A methionine lies at one end of this site, on a target helix that goes on to present a phenylalanine, a leucine, an isoleucine and a tyrosine. An aspartate sits in the loop just before it, and a neighbouring helix adds an arginine and a glutamate. The target is a DUF1987 domain-containing protein from a Bacteroidota bacterium, possibly just one domain of it, and the binder is a 74-residue helical minibinder.

Target sequence: MDVLKIEPTRHKAGVLLDPDNHYIEFTGFSLPEDAMAFFLPIINWLYEYSNHCKEYIAQGVHLKVNFKLSYYNSASYRAFLEMFHIFAKMQREGLKVTINWYYEAMDSSMQEGGKDLSDIAKIDINLIEIPEKHP

Starting binder: SRAKTEFRARVEALKQKYKKSENSVKLIAFFEPFVLAEIDEAAARAGRPLTNDEENVYIDKFFEQMNAPLEAKQ

Predicted structure:
Amino acid sequence: MDVLKIEPTRHKAGVLLDPDNHYIEFTGFSLPEDAMAFFLPIINWLYEYSNHCKEYIAQGVHLKVNFKLSYYNSASYRAFLEMFHIFAKMQREGLKVTINWYYEAMDSSMQEGGKDLSDIAKIDINLIEIPEKHP
Amino acid sequence: SRAKTEFRARVEALKQKYKKSENSVKLIAFFEPFVLAEIDEAAARAGRPLTNDEENVYIDKFFEQMNAPLEAKQ
């Protein structure tokens, strides 16, 4: 599988999907103008990654996922929920998965978003508070 | 609308075509409602229902975007 990397913009999240290091990261602001064009390659990549789940389990792989978002819209939320369902399925099959969900202090909406995704998809996450950037 | 009814039928046919690939069917199903939401948002911005031709712009884009990843899974 190839690395998928998308540089962040004002409207598109930064994305790193690294198959060999088993590392996934989302950063910044996610409100793409064309949500399908943005998320289709990402969701497709994750489905392909999940096809290797039995091999990764046998190798003792630990998948690490970091959500470092400042904002996301409803279309992005729907895509993140599908990703959480994929992660939860791999974890139920036996893959070690760690999901870190970062939120700024006072950003209760971001914190609640991570908790909602975790509850709906039935996969535990680490909610990680970071300092507010505009004190 | 007629375009939305035909869209849903085309989506089901596409799922049937790729039915042996669970991930292909999931990909199609996941993105189907994005198209319908985009049409509804465009109608809201216009302050009226879209015409069938206007809806088909979004519908045709869906099948164009979906083609490459589905073919790669064959």

All structures and outcomes here were computed, not measured in an assay. In the starting model, the binder's second helix ran across the site from the target's Tyr47 to its Ala35, while the third helix met the target's Asp34, Met36, Leu40 and Asn44. Each mutant carried one change and was compared with the running best, initially the starting binder.

With F30Y introduced, the predicted affinity of the binder for the target fell sharply. Phe30, on the binder's second helix, had rested against the target's Arg78, Ala79 and Glu82. The tyrosine stayed against Glu82 and hydrogen bonded to the backbone of Arg78, but no longer packed on Arg78 or Ala79. Accommodating the hydroxyl probably pulled the ring off its seat, a cost the new bond did not repay.

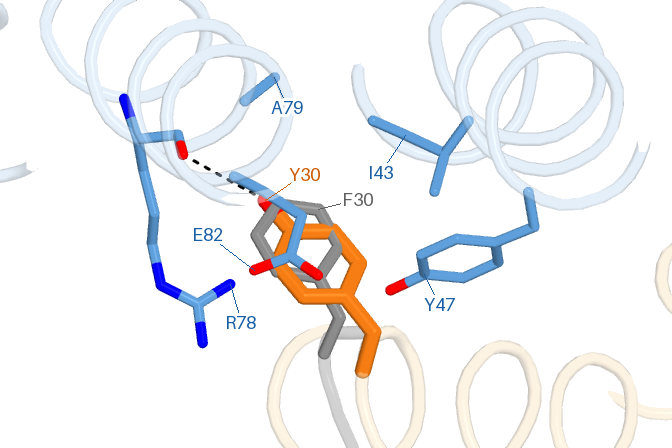
F30Y beside the target's Arg78, Ala79 and Glu82, with the old side chain in gray, the new one in orange and target residues in blue. In every panel, a dashed line is a polar contact in that particular model; the description keeps to bonds found in a majority of the models.

As a result of F31Y, modelled affinity dropped steeply. The binder's Phe31 had lain in a hydrophobic patch formed by the target's Met36, Phe39, Leu40 and Ile43. The mutant could not be placed on the target with confidence, so there were no new contacts to read. A hydroxyl buried among those side chains would presumably give up water without finding a partner.

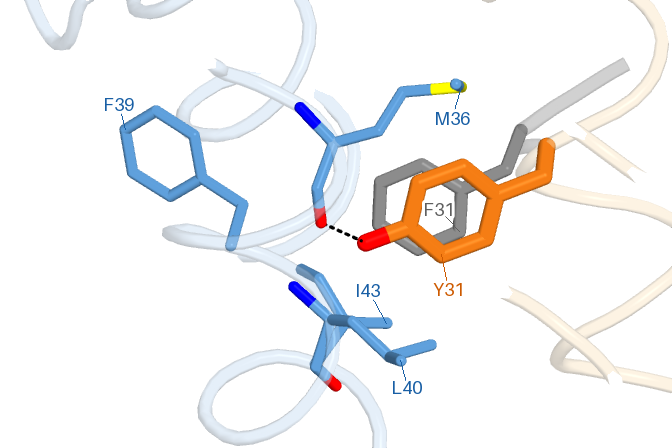
F31Y with the target's Met36, Phe39, Leu40 and Ile43.

When F31I was engineered into the binder, the target was predicted to find it a much looser partner. Isoleucine kept hold of the target's Met36 and Leu40 but lost Phe39 and Ile43. Nearby contacts shuffled: the binder's Val35 and Lys61 came against Met36 as its Phe62 left. Hydrophobicity alone was evidently not enough, and the shorter, branched side chain probably left part of the patch uncovered.

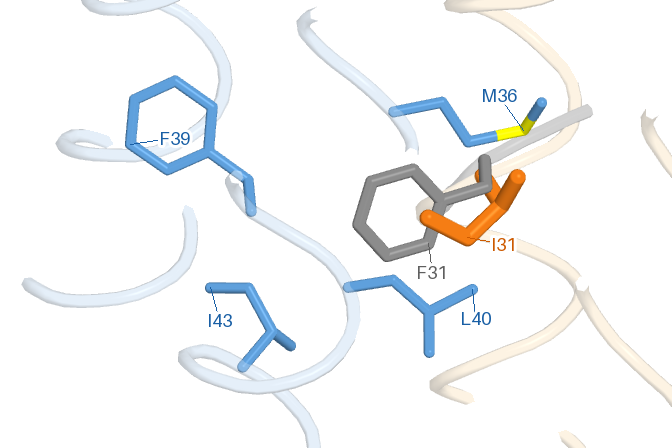
F31I with the target's Met36, Phe39, Leu40 and Ile43.

With F31W in place, predicted affinity fell, though less steeply. Tryptophan touched the same target residues as phenylalanine, and the binder's Phe34 and Ala37 gained contact with the target's Arg78. However, the binder's Leu27 came off the target's Ile43, Phe30 came off Ala79, and Asn23 lost its bond to the backbone of Tyr47. The larger ring seemed to cover the patch at the price of displacing its neighbours.

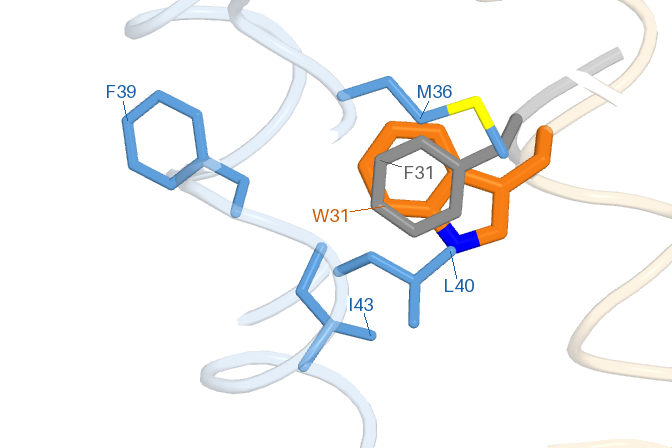
F31W with the target's Met36, Phe39, Leu40 and Ile43.

N52D left the computed affinity about where it was. Neither the asparagine nor the aspartate, on the binder's third helix, made lasting contact with the target, so the added negative charge had no obvious partner to attract or repel. The starting binder remained the running best.

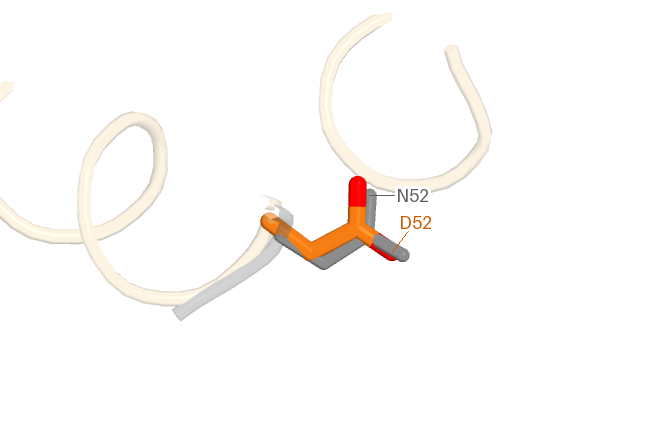
N52D, with no target residue near enough to be drawn.

Given F34P, the binder was modelled as an essentially unchanged partner. Its Phe34 had leaned on the target's Ala35, whereas the proline leaned on Arg78. The binder's Leu27 also reached the target's Leu40, and the backbone of its Phe30 hydrogen bonded to Arg78. Those gains may have offset the lost ring and the awkwardness of proline in a helix. The change was not kept.

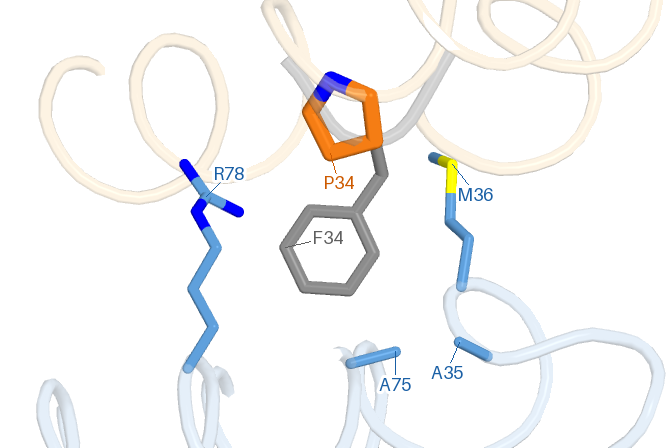
F34P with the target's Ala35, Met36, Ala75 and Arg78.

With N23W introduced, predicted affinity fell a long way. Asn23, early in the binder's second helix, had packed against the target's Tyr47 and hydrogen bonded both to its backbone and to Asn51. The tryptophan mutant gave no reliable bound model. A bulky indole probably could not fit where a small amide had sat so close to the target's main chain.

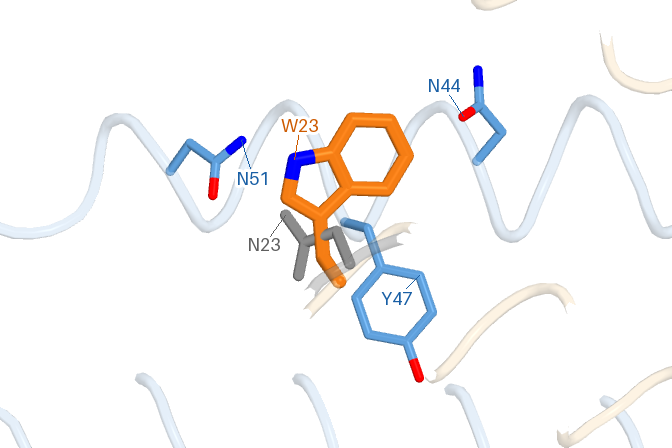
N23W with the target's Asn44, Tyr47 and Asn51.

As a result of M66E, expected affinity decreased severely. Met66, on the binder's third helix, had rested on the target's Leu40, and with glutamate there the arrangement of the complex became uncertain. The likely trouble was a carboxylate pressed against a hydrocarbon surface, where nothing could compensate for the water it had to shed.

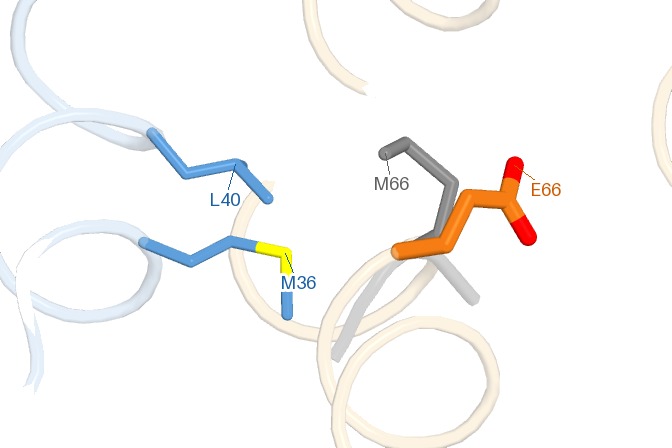
M66E with the target's Met36 and Leu40.

With F31L built in, the target was predicted to find the binder a far looser partner. Like isoleucine, leucine reached the target's Met36 and Leu40 but not Phe39 or Ile43. The binder's Leu27 also left the target's Asn44, its Phe30 left Arg78, and its Lys26 came near the like charge of the target's Lys89. Since leucine suits a helix well, the shared failing of these aliphatic residues was more likely reach and shape than isoleucine's branching near the backbone.

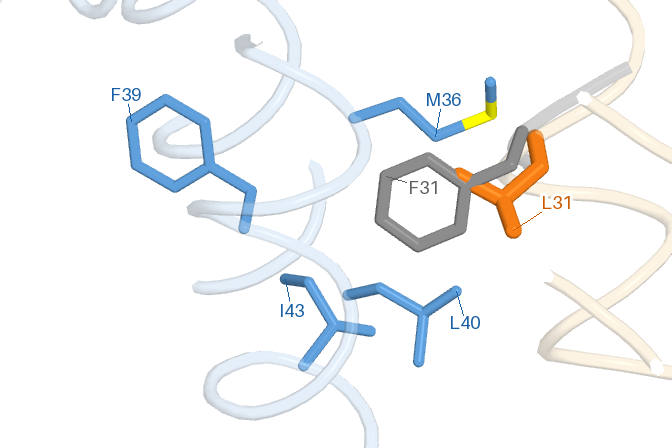
F31L with the target's Met36, Phe39, Leu40 and Ile43.

With A37L introduced, modelled affinity held steady. Ala37, on the binder's second helix, only grazed the target's Arg78, and leucine did no more. The extra carbons apparently found no surface to bury at this edge of the site, and alanine stayed.

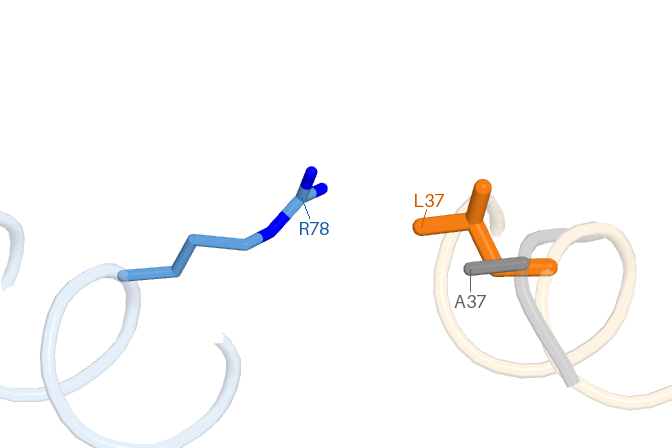
A37L beside the target's Arg78.

N23M brought a large decrease in predicted affinity. As with tryptophan, no trustworthy bound structure emerged. Methionine is flexible, but it is longer than asparagine and cannot reproduce the amide's hydrogen bonds to the target's Tyr47 backbone and Asn51. Together, the two replacements suggested a preference for a compact polar residue, without separating size from polarity.

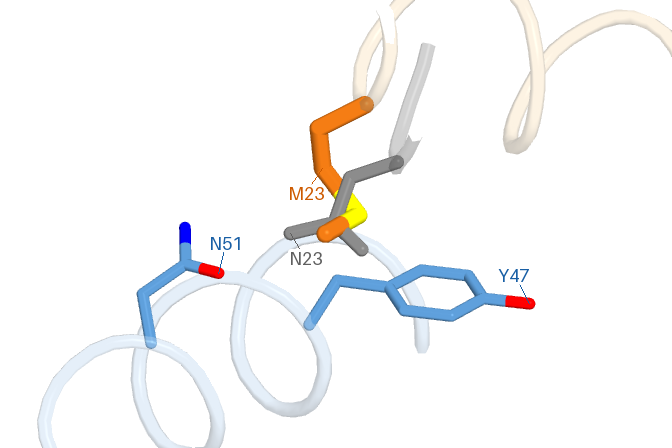
N23M with the target's Tyr47 and Asn51.

When P69F was engineered in, the target was predicted to find the binder a tighter partner. Pro69, on the binder's third helix, had touched only the target's Leu40, while phenylalanine spread across Leu40, Pro41 and Asn44. The binder's Leu27 also gained the target's Leu40, its Met66 gained Met36, and its Phe34 gained Arg78. Broader nonpolar coverage, perhaps helped by a more regular helix, seemed to outweigh the loss of the binder's Asn23 hydrogen bonds, which were therefore not indispensable. This mutant became the running best.

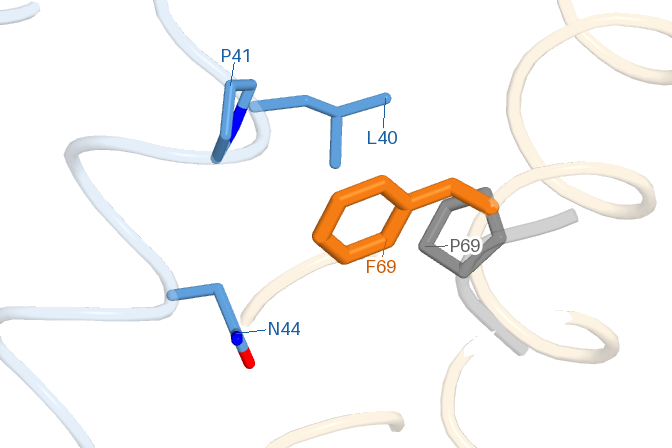
P69F with the target's Leu40, Pro41 and Asn44, the old binder laid onto the new pose.

With T5D added to that design, predicted affinity held steady. Position 5 lies on the binder's first helix, and neither threonine nor aspartate engaged the target in any consistent way. An acidic residue near the start of a helix is usually comfortable, but it brought no evident advantage and was not kept.

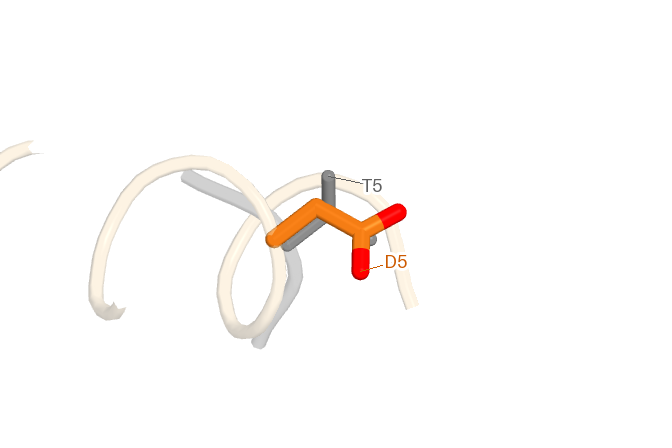
T5D, with no target residue within drawing distance.

As a result of P33Q, modelled affinity increased. Neither proline nor glutamine at this position in the binder's second helix had a steady contact with the target, so the effect appeared indirect. The binder's Phe34 gained the target's Met36, its Ala37 settled against Arg78, and its Glu41 hydrogen bonded to Ser74, although its Phe30 let go of Ile43 and Ala79. Restoring the backbone NH that proline lacks may have relaxed the helix and seated its far end better. The design carrying both P69F and P33Q became the running best.

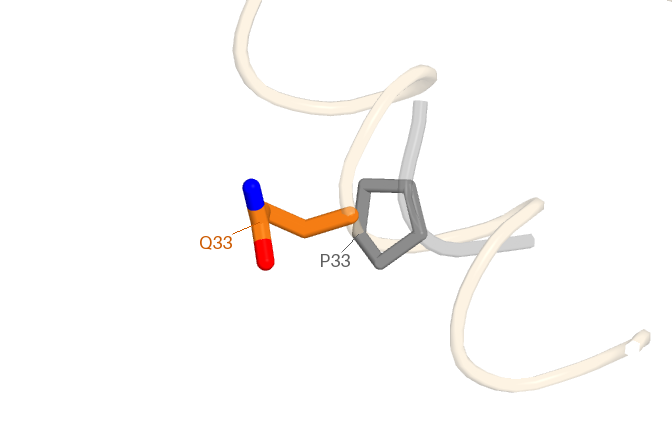
P33Q, with no target residue close enough to appear.

Carrying F62L, the binder was predicted to be a much looser partner for the target. Phe62, on the binder's third helix, had packed against the target's Met36, and leucine still did, but the salt bridge from the binder's Lys61 to the target's Asp34 disappeared. That alone hardly explained so large a fall. The ring may have covered the methionine better, or supported the packing between the binder's own helices.

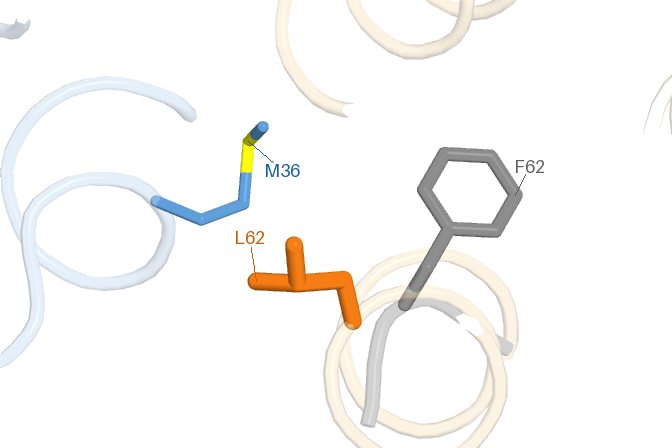
F62L beside the target's Met36.

With Q65E introduced, computed affinity stayed about level. Gln65, on the binder's third helix, had hydrogen bonded to the target's Asp34, and glutamate replaced that bond with a close approach of negative charges. This looked unfavourable, but water may have screened the pair at the rim of the site. Glutamine was retained.

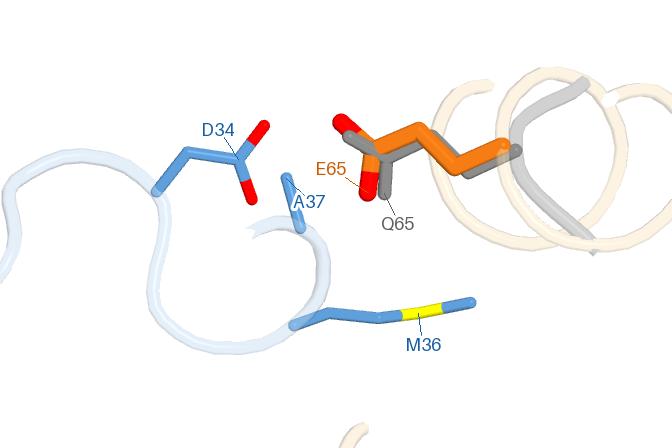
Q65E with the target's Asp34, Met36 and Ala37.

K61R made no appreciable difference to predicted affinity, and was not kept. The binder's Lys61 had formed a salt bridge with the target's Asp34, whereas arginine, despite the same charge, held no stable contact. The bridge therefore seemed to be worth little, which also made its loss an unlikely explanation for F62L.

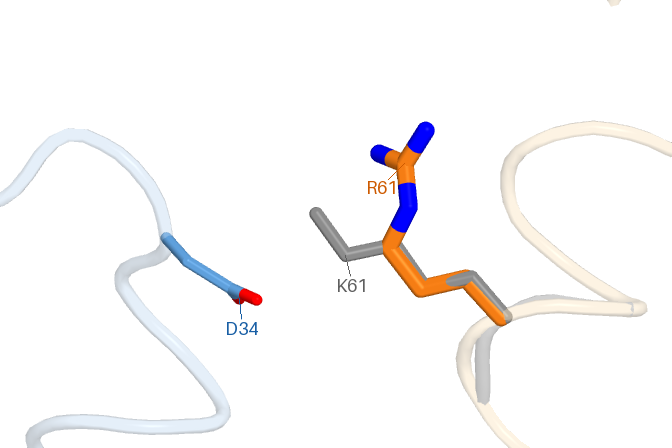
K61R beside the target's Asp34.

When F31L was engineered into the running best, now with P69F and P33Q, the target was predicted to find it a looser partner. Leucine again met the target's Met36 and Leu40 and missed Phe39 and Ile43. The binder's Asn23 recovered its hydrogen bonds and its Phe30 returned to the target's Ile43. That may be why the drop was milder than in the starting binder, but the ring still appeared to be needed.

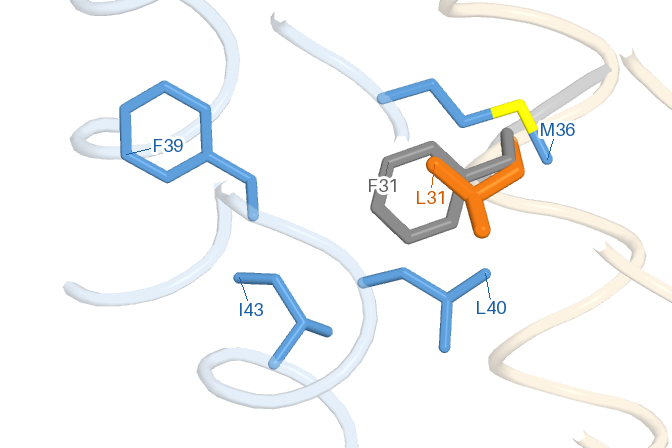
F31L in the P69F and P33Q background, with the target's Met36, Phe39, Leu40 and Ile43.

With K26R introduced, the modelled affinity held steady. Lysine and arginine at this position on the binder's second helix both lay against the target's Tyr47. Either offers a long, positively charged side chain to an aromatic face, which probably made them interchangeable. Lysine stayed.

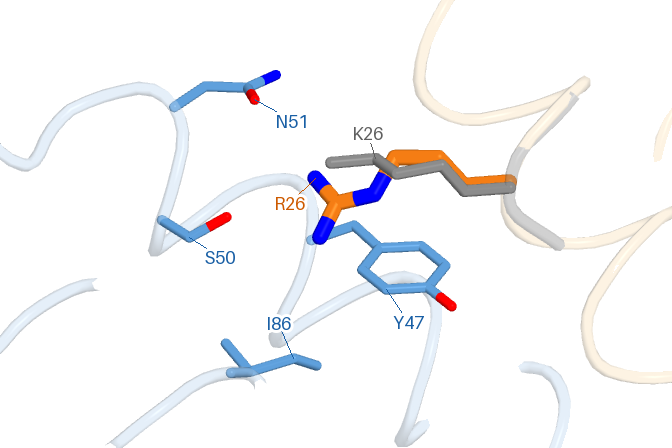
K26R with the target's Tyr47, Ser50, Asn51 and Ile86.

The best design overall was the starting binder with P33Q and P69F. Its predicted binding was far better than at the start, and its interface was modelled with confidence.

Final binder: SRAKTEFRARVEALKQKYKKSENSVKLIAFFEQFVLAEIDEAAARAGRPLTNDEENVYIDKFFEQMNAFLEAKQ

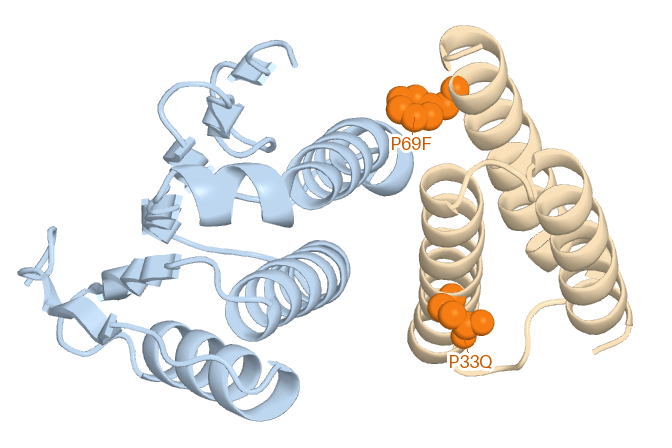
The whole final complex, with the target in pale blue, the binder in pale orange and the side chains that differ from the start as orange spheres.

The predictions favoured a binder that covered the target's Met36, Phe39, Leu40 and Ile43 with well-fitted nonpolar side chains. At binder position 31 that meant phenylalanine, since smaller aliphatics, a larger ring and an added hydroxyl all fared worse. Around it, they preferred phenylalanine to tyrosine at 30, against the target's Arg78 and Glu82, phenylalanine to leucine at 62, against Met36, and methionine to a charged glutamate at 66. Phenylalanine at 69 extended the cover over the target's Leu40, Pro41 and Asn44, and the binder's Leu27, though never varied, spanned Leu40 to Tyr47.

Beside the target's Tyr47, the models favoured a small polar asparagine at binder position 23 and accepted either lysine or arginine at 26. They preferred glutamine to proline at 33, with the binder's Glu41 ending up paired with the target's Ser74 and Arg78. The changes tried at binder positions 34 and 37, and at 61 and 65 near the target's Asp34, mattered little. What the predictions argued against was polar groups on the hydrophobic patch, reshaping the central rings, long or bulky nonpolar residues at 23, and the helical prolines at 33 and 69.